The target is a bacterial restriction endonuclease, an enzyme that cuts DNA. The starting binder, a 66-residue minibinder with three helices, lies along the target's long N-terminal helix, where charged residues flank a stripe of leucines and isoleucines.

Target sequence: MNSAIELKQLKKEIKALKKQIAILTEKNEDKIPVYQYSKIRDVELKKLFKIEKKLSTTVFNNWFNNEICLNEEVINFLQKLIEQHGNLIGDYNEEDLKIYHIAPLLSKVNFFLKDKEIRGFYELPMSYTTEQFILNGNADFVVSEGLIESKKPYFFIQEFKRHEEYGNPRPQLLAELISAVELNEWIFIKGAYIAGSNWYFVILEKLALHKYQYFISQQFNSTKIEDLKSIYKNLLYVKNEILAAITG

Starting binder: MSRTVRRALRRIARWLDILEASDDVRLVRRGVREVRRALPQAVEDEAAYQALGPELFEEYLRRRGQ

Co-folded model of the target and the binder:
Amino acid sequence: MNSAIELKQLKKEIKALKKQIAILTEKNEDKIPVYQYSKIRDVELKKLFKIEKKLSTTVFNNWFNNEICLNEEVINFLQKLIEQHGNLIGDYNEEDLKIYHIAPLLSKVNFFLKDKEIRGFYELPMSYTTEQFILNGNADFVVSEGLIESKKPYFFIQEFKRHEEYGNPRPQLLAELISAVELNEWIFIKGAYIAGSNWYFVILEKLALHKYQYFISQQFNSTKIEDLKSIYKNLLYVKNEILAAITG
Amino acid sequence: MSRTVRRALRRIARWLDILEASDDVRLVRRGVREVRRALPQAVEDEAAYQALGPELFEEYLRRRGQ
Repeated sequence: MNSAIELKQLKKEIKALKKQIAILTEKNEDKIPVYQYSKIRDVELKKLFKIEKKLSTTVFNNWFNNEICLNEEVINFLQKLIEQHGNLIGDYNEEDLKIYHIAPLLSKVNFFLKDKEIRGFYELPMSYTTEQFILNGNADFVVSEGLIESKKPYFFIQEFKRHEEYGNPRPQLLAELISAVELNEWIFIKGAYIAGSNWYFVILEKLALHKYQYFISQQFNSTKIEDLKSIYKNLLYVKNEILAAITG
Repeated sequence: MSRTVRRALRRIARWLDILEASDDVRLVRRGVREVRRALPQAVEDEAAYQALGPELFEEYLRRRGQ
């Protein structure tokens, strides 16, 4: 048989074998409850994990007391973003809020660093599997190492879904952050969740396997120019932190 | 599914990803042959796990592995 023809036939068989394994894995993963990130609630998080909200006056200091200065071009961009969308945000559905408000802001910060192989991933599929449960679903926005596939997720942003049958952004974000620290053997991770114009920054700390504490920042209102400047600086701080981590 | 079988299926899946990306027909031919041999064993092991339960399955694995 010609080697090129044989290779094509072998590749076809590989695809068939991969499908067979996927079917076997899916069929035989019975009795382990599966939790969707988009539907998980605080009660379920507390059932799966020892997780506590903590209060701290200092935990955000290095992040929020950054020395970042915004140039005039950025300030004008932020002002126009408020001018164009500020009074409409309350009426936006999830996609409109993401496309017209959140994504332009994230693009201006610019998490797409091709030469460093870092970018933002929208709707990133994630799964965290244990002997007792599976967490599964998509994360809204993840800054991660990798261009084709996410390799090391550093920072998560979760937007609130308007419909009641969709999950709360905070417990969803926490489940994603927990998954990331366990999959990558980290002890700290940062994130944010958004409800309309309200931004909340989060630090999650791993204390032991499936034991965590987390901190929620003050509210930042993205329709107020001083808060939007702070949001932008806080996002830039995260970008700079990620860049520093990959250099050493 | 037993931990042993899940681990075996994950290992086979990773190997198939490597083979799918390769242009080396000899490696791919040998790799596919190895998977054809290993996959039915994983299926048989899972059937044994379902029939025997966790405690007796450990003894099954000892006898199978010699």

All structures and outcomes here are computed, not measured, so real binding may differ. Each round mutates the best design so far, called the parent. Residues belong to the binder unless marked as the target's.

## Round 1: Positions 16, 20 and 29

Leu16 to Met, Glu20 to Trp and Arg29 to Asp together decrease predicted affinity. In the parent, Leu16 rests on the hydrophobic stripe, while Glu20 and Arg29 form salt bridges with target Lys18 and Glu6, respectively. The variant cannot be placed reliably, perhaps because neither charge pair can form.

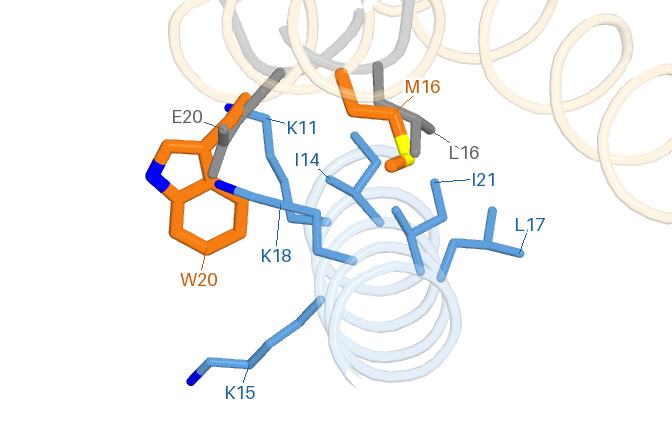
Leu16 to Met and Glu20 to Trp near target Ile14, Leu17 and Lys18, with old side chains gray, new ones orange and target residues blue. In every panel, a dashed line is a polar contact in that particular model; the text follows the consensus of the predictions, so the two can differ.

## Round 2: Positions 16, 23 and 32

With Leu16 to Val, Asp23 to Trp and Val32 to Arg, predicted binding is weaker. Val16 trades target Ile14 and Leu17 for Ile21, and Trp23 only grazes the target. Arg32 gains a salt bridge to target Glu13 but leaves target Leu10, so lost hydrophobic packing may outweigh the new pairing.

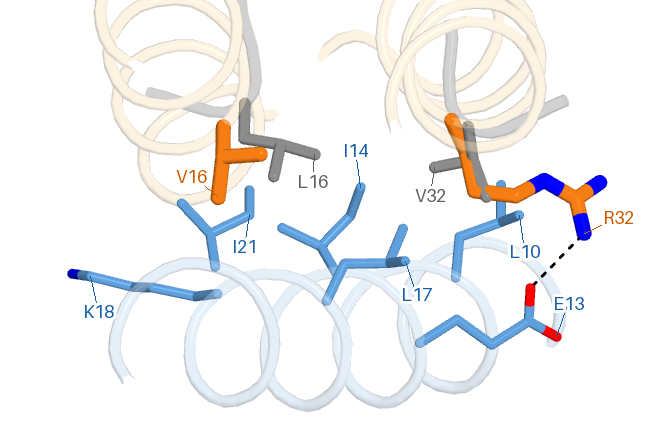
Val32 to Arg and Leu16 to Val beside target Leu10, Glu13, Ile14 and Leu17.

## Round 3: Positions 22, 54 and 60

Ser22 to Ala, Pro54 to Asp and Tyr60 to Trp are expected to hurt as a set, and leave the pose uncertain. Only Ser22 has a lasting contact in the parent, a hydrogen bond to target Lys11. That bond uses backbone atoms that alanine also has, so the contacts offer no clear explanation.

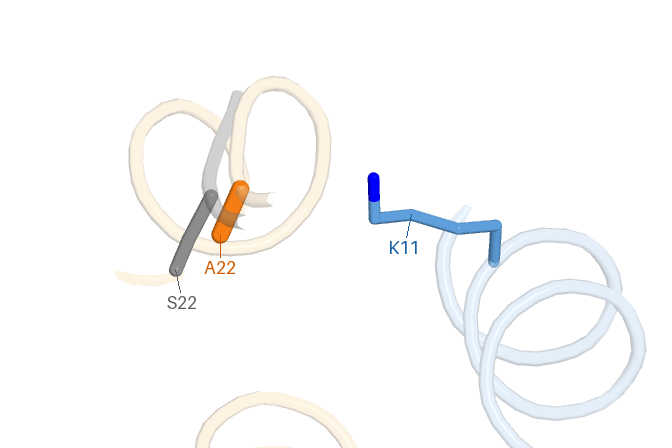
Ser22 to Ala near target Lys11, overlaid on the parent's pose.

## Round 4: Position 55

Glu55 to Trp increases predicted affinity. The glutamate has no stable partner, whereas the tryptophan lies against target Phe49 and Lys50 and makes a backbone hydrogen bond with target Lys47. Pro54 also settles onto target Leu48. The broad aromatic ring seems to anchor the third helix on a second patch, and this variant becomes the parent.

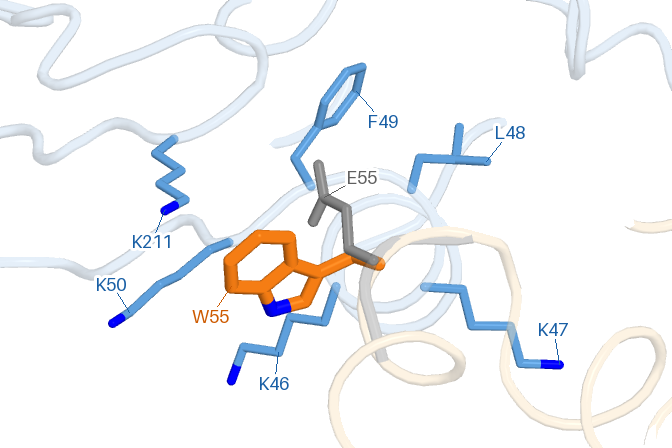
Glu55 to Trp near target Lys47, Phe49 and Lys50, with the old binder overlaid on the new pose.

## Round 5: Positions 12, 34 and 53

After Ile12 to Met, Glu34 to Arg and Gly53 to Asp, computed binding goes up sharply, and all three carry forward. Asp53 meets target Lys47, which glycine hardly reaches, plausibly helped by their opposite charges. Met12 loosens contact with target Ile21, and position 34 stays off the interface.

Elsewhere, Arg3 and Arg7 engage target Glu131, and Met1 forms a backbone hydrogen bond with target Glu29. This round alone cannot apportion the credit.

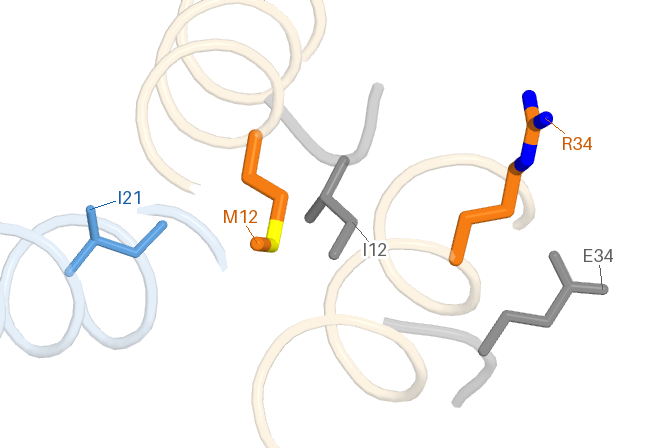
Ile12 to Met and Glu34 to Arg, shown with target Ile21.

## Round 6: Positions 6, 9 and 16

A variant with Arg6 to Ser, Leu9 to Phe and Leu16 to Phe is predicted to bind far worse. Serine loses arginine's hydrogen bond to the backbone of target Asp30. Both phenylalanines keep the leucines' partners and add to them, but touching more need not mean fitting better. The lost bond or the extra bulk could be responsible.

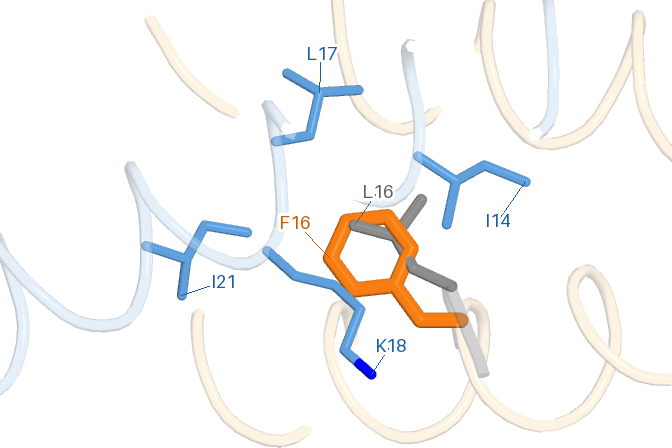
Leu16 to Phe among target Ile14, Leu17, Lys18 and Ile21, with the parent overlaid on the new pose.

## Round 7: Positions 4, 46 and 57

Thr4 to Ser, Glu46 to Val and Phe57 to Trp make predicted binding much weaker. Position 4 loses a marginal contact, position 46 moves from target Asn28 to Leu24 and Lys27, and position 57 leaves target Gln132. The salt bridge from Arg7 to target Glu131 also disappears, suggesting a loosening across several sites.

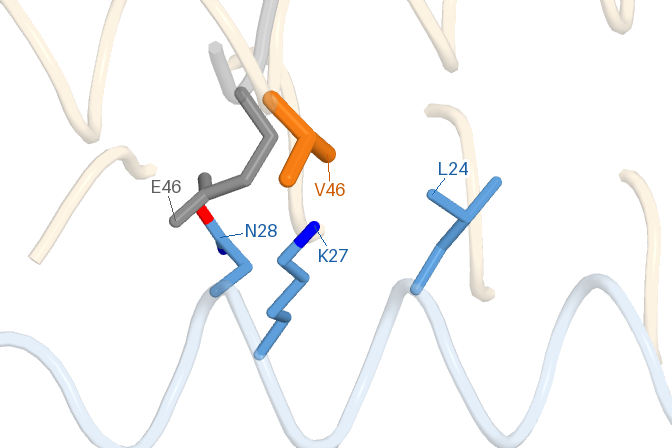
Glu46 to Val near target Leu24, Lys27 and Asn28, with the parent overlaid on the new pose.

## Round 8: Positions 17, 19 and 58

Asp17 to Ser, Leu19 to Met and Glu58 to Asp leave predicted affinity about the same, so the parent stays. Ser17 replaces a salt bridge to target Lys18 with a hydrogen bond, and position 19 remains peripheral. Asp58 keeps a hydrogen bond to target His210 and adds one to target Gln132. These polar exchanges may roughly balance.

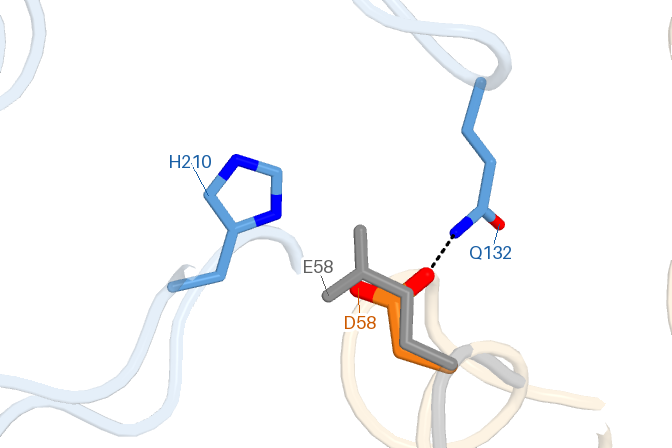
Glu58 to Asp beside target Gln132 and His210.

## Round 9: Position 57

Phe57 to Leu sends computed binding steeply down. Leucine still touches target Gln132, but Glu46, Pro54 and Trp55 lose their respective contacts with target Asn28, Lys47 and Leu48. Since tryptophan loses its target contact here in round 7, phenylalanine may be just the size to brace its neighbors.

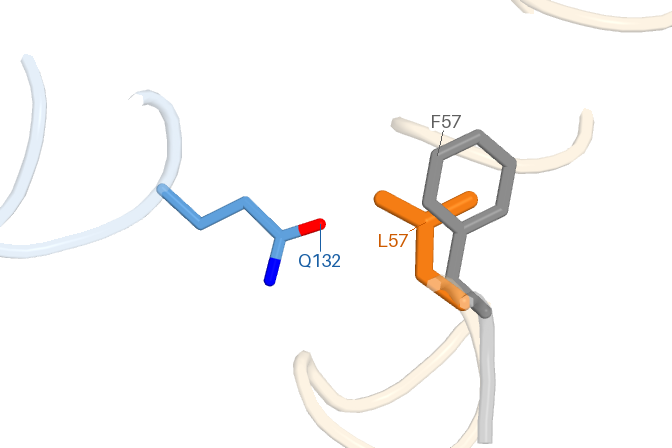
Phe57 to Leu beside target Gln132.

## Round 10: Position 9

Leu9 to His is expected to hurt badly. Leucine nestles against target Ile21 and Leu24, while the variant has no dependable pose. A polar ring probably pays to shed water here without finding a hydrogen bond partner in return.

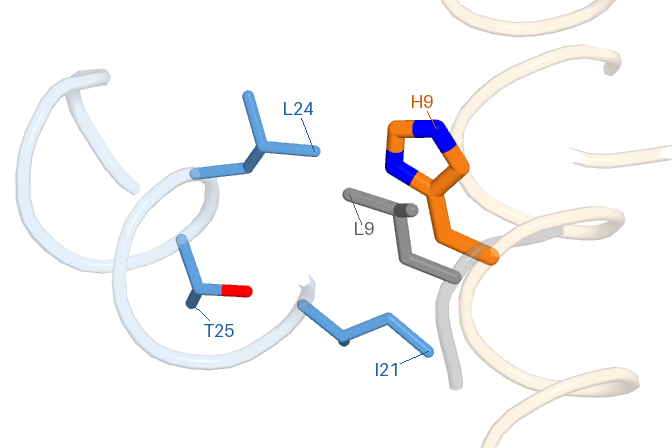
Leu9 to His near target Ile21 and Leu24, overlaid on the parent's pose.

## Round 11: Positions 3, 39 and 58

With Arg3 to Lys, Leu39 to Ser and Glu58 to Leu, predicted affinity decreases greatly and the placement becomes unclear. In the parent, Arg3 touches target Ile32 and Glu131, Leu39 covers target Gln20 and Ile21, and Glu58 hydrogen-bonds to target His210. Serine offers little hydrophobic surface and leucine's side chain cannot hydrogen-bond, so either could contribute.

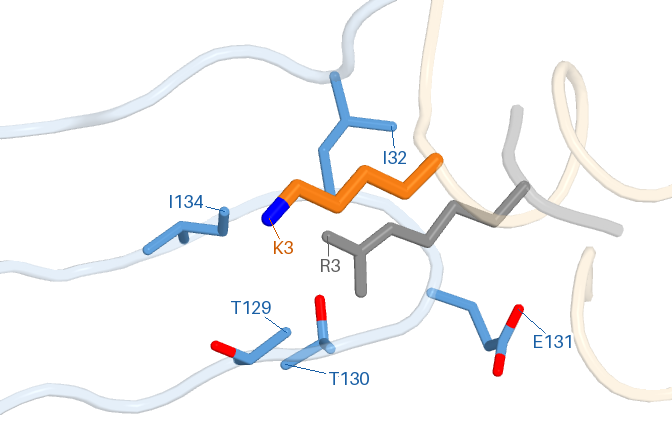
Arg3 to Lys near target Ile32 and Glu131, overlaid on the parent's pose.

## Round 12: Positions 4, 40 and 66

Thr4 to Arg, Pro40 to Ser and Gln66 to Arg give stronger predicted binding and a new parent. None of these positions does more than brush the target, before or after. Met1, however, exchanges its backbone hydrogen bond with target Glu29 for bonds with target Asn28 and Asp30, and reaches target Leu24. Removing a proline might relax the second helix, but the cause is unresolved.

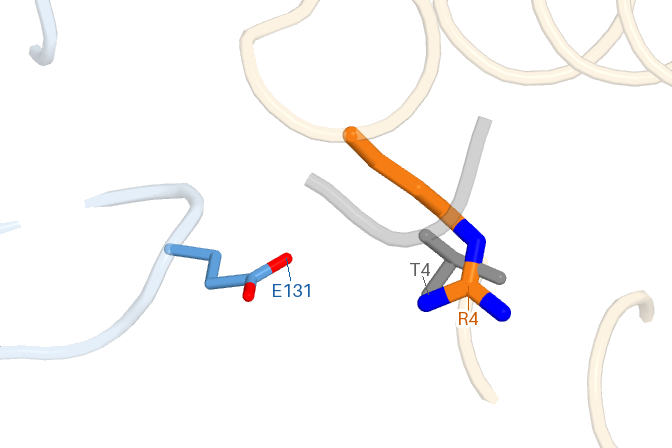
Thr4 to Arg near target Glu131.

## Round 13: Position 16

The Leu16 to Arg variant is predicted to bind far worse, and no convincing complex emerges. Leucine sits among target Ile14, Leu17 and Lys18. Arginine would bring a positive charge onto that greasy surface beside a lysine, a likely mismatch.

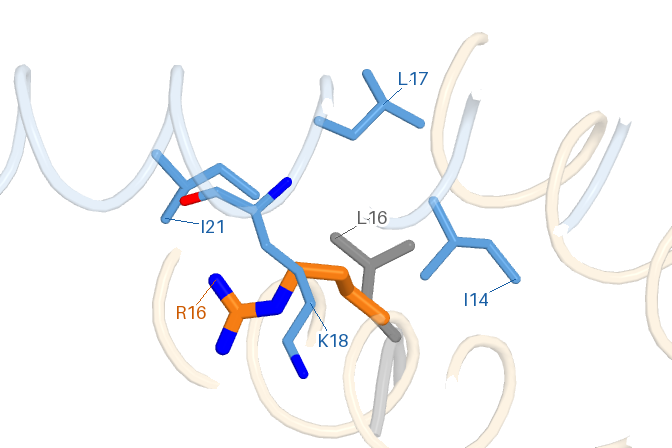
Leu16 to Arg near target Ile14, Leu17 and Lys18, overlaid on the parent's pose.

## Round 14: Positions 2, 25 and 53

After Ser2 to Lys, Val25 to Leu and Asp53 to Gln, computed binding goes down markedly. Lys2 has no lasting partner, Leu25 adds target Ser3 to valine's contacts, and Gln53 leaves target Lys47. The binder shifts and Met1 loses its backbone bonds, possibly in response to added bulk at 25 or lost charge at 53.

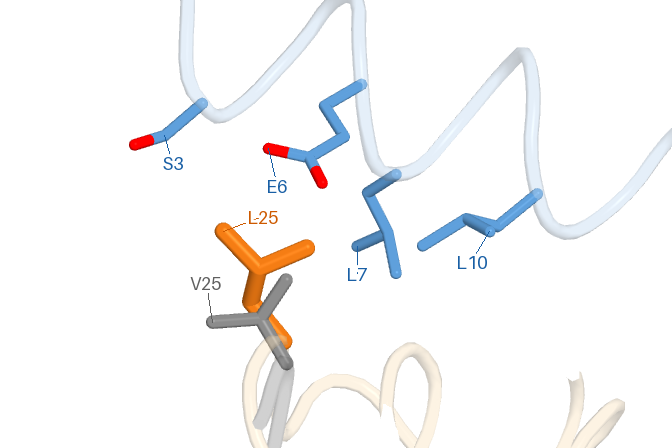
Val25 to Leu near target Ser3, Glu6 and Leu7, with the parent overlaid on the new pose.

## Round 15: Positions 1, 53 and 54

Met1 to Lys, Asp53 to Tyr and Pro54 to Tyr greatly weaken predicted binding, leaving no trustworthy pose. In the parent, Met1 lies on target Leu24 and Lys27, Asp53 meets target Lys47, and Pro54 tucks among target Lys47, Leu48, Gln132 and Phe133. Two tyrosines may overfill that corner.

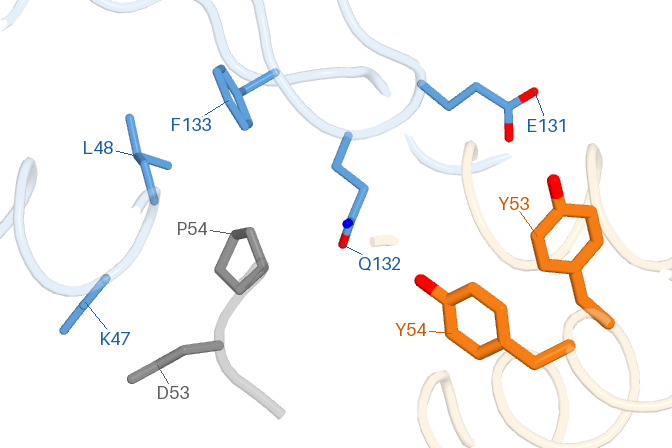
Pro54 to Tyr and Asp53 to Tyr near target Lys47, Leu48 and Phe133, overlaid on the parent's pose.

## Round 16: Position 53

Asp53 to Gly, which restores the starting residue, sharply decreases predicted affinity. Contact with target Lys47 nearly vanishes, and Met1 loses its backbone bonds to target Asn28 and Asp30. This isolates one mutation from round 5 and suggests that a short acidic side chain suits the spot, consistent with the glutamine and tyrosine variants.

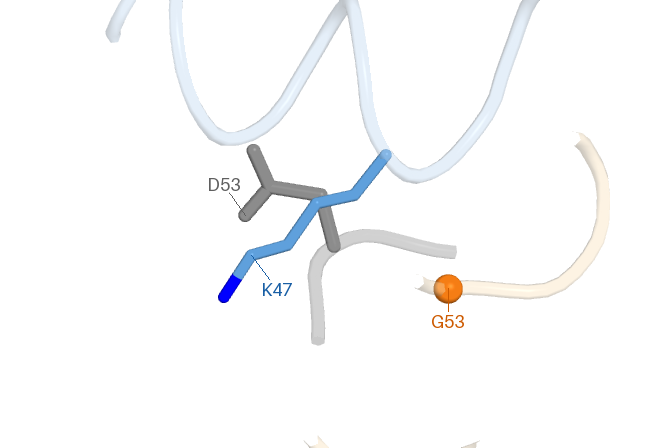
Asp53 to Gly beside target Lys47.

## What this target wants

The best design comes from round 12 and is predicted to bind far better than the start, with a confidently modelled interface. It carries Thr4 to Arg, Ile12 to Met, Glu34 to Arg, Pro40 to Ser, Gly53 to Asp, Glu55 to Trp and Gln66 to Arg.

Final binder: MSRRVRRALRRMARWLDILEASDDVRLVRRGVRRVRRALSQAVEDEAAYQALDPWLFEEYLRRRGR

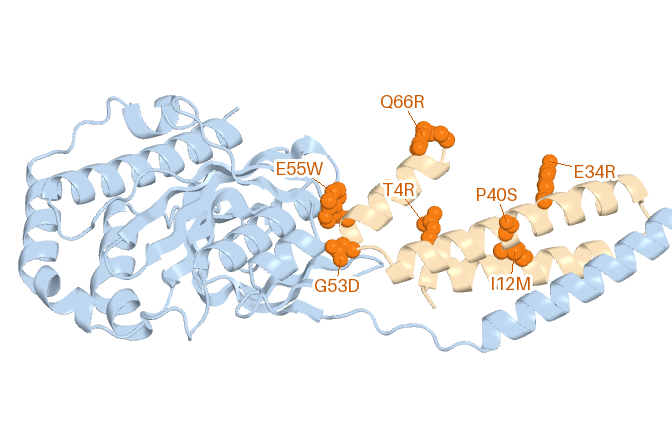
The final complex, with the target pale blue, the binder pale orange and mutated side chains as orange spheres.

Along the target's long helix, the predictions favor aliphatic side chains, most clearly Leu9 and Leu16, with Val25, Val28, Val32 and Leu39 extending the surface. Complementary charges line its edges: Asp17 and Glu20 pair with target Lys18, Arg29 with target Glu6, and Arg36 with target Glu13. Met1 holds the target's following loop through backbone hydrogen bonds.

At the second patch, they favor acidic Asp53, compact Pro54 and the aromatic rings of Trp55 and Phe57, with single mutations supporting all but the proline. They argue against polar or charged residues at 9 and 16, shrinking Phe57, and removing the aspartate that faces target Lys47.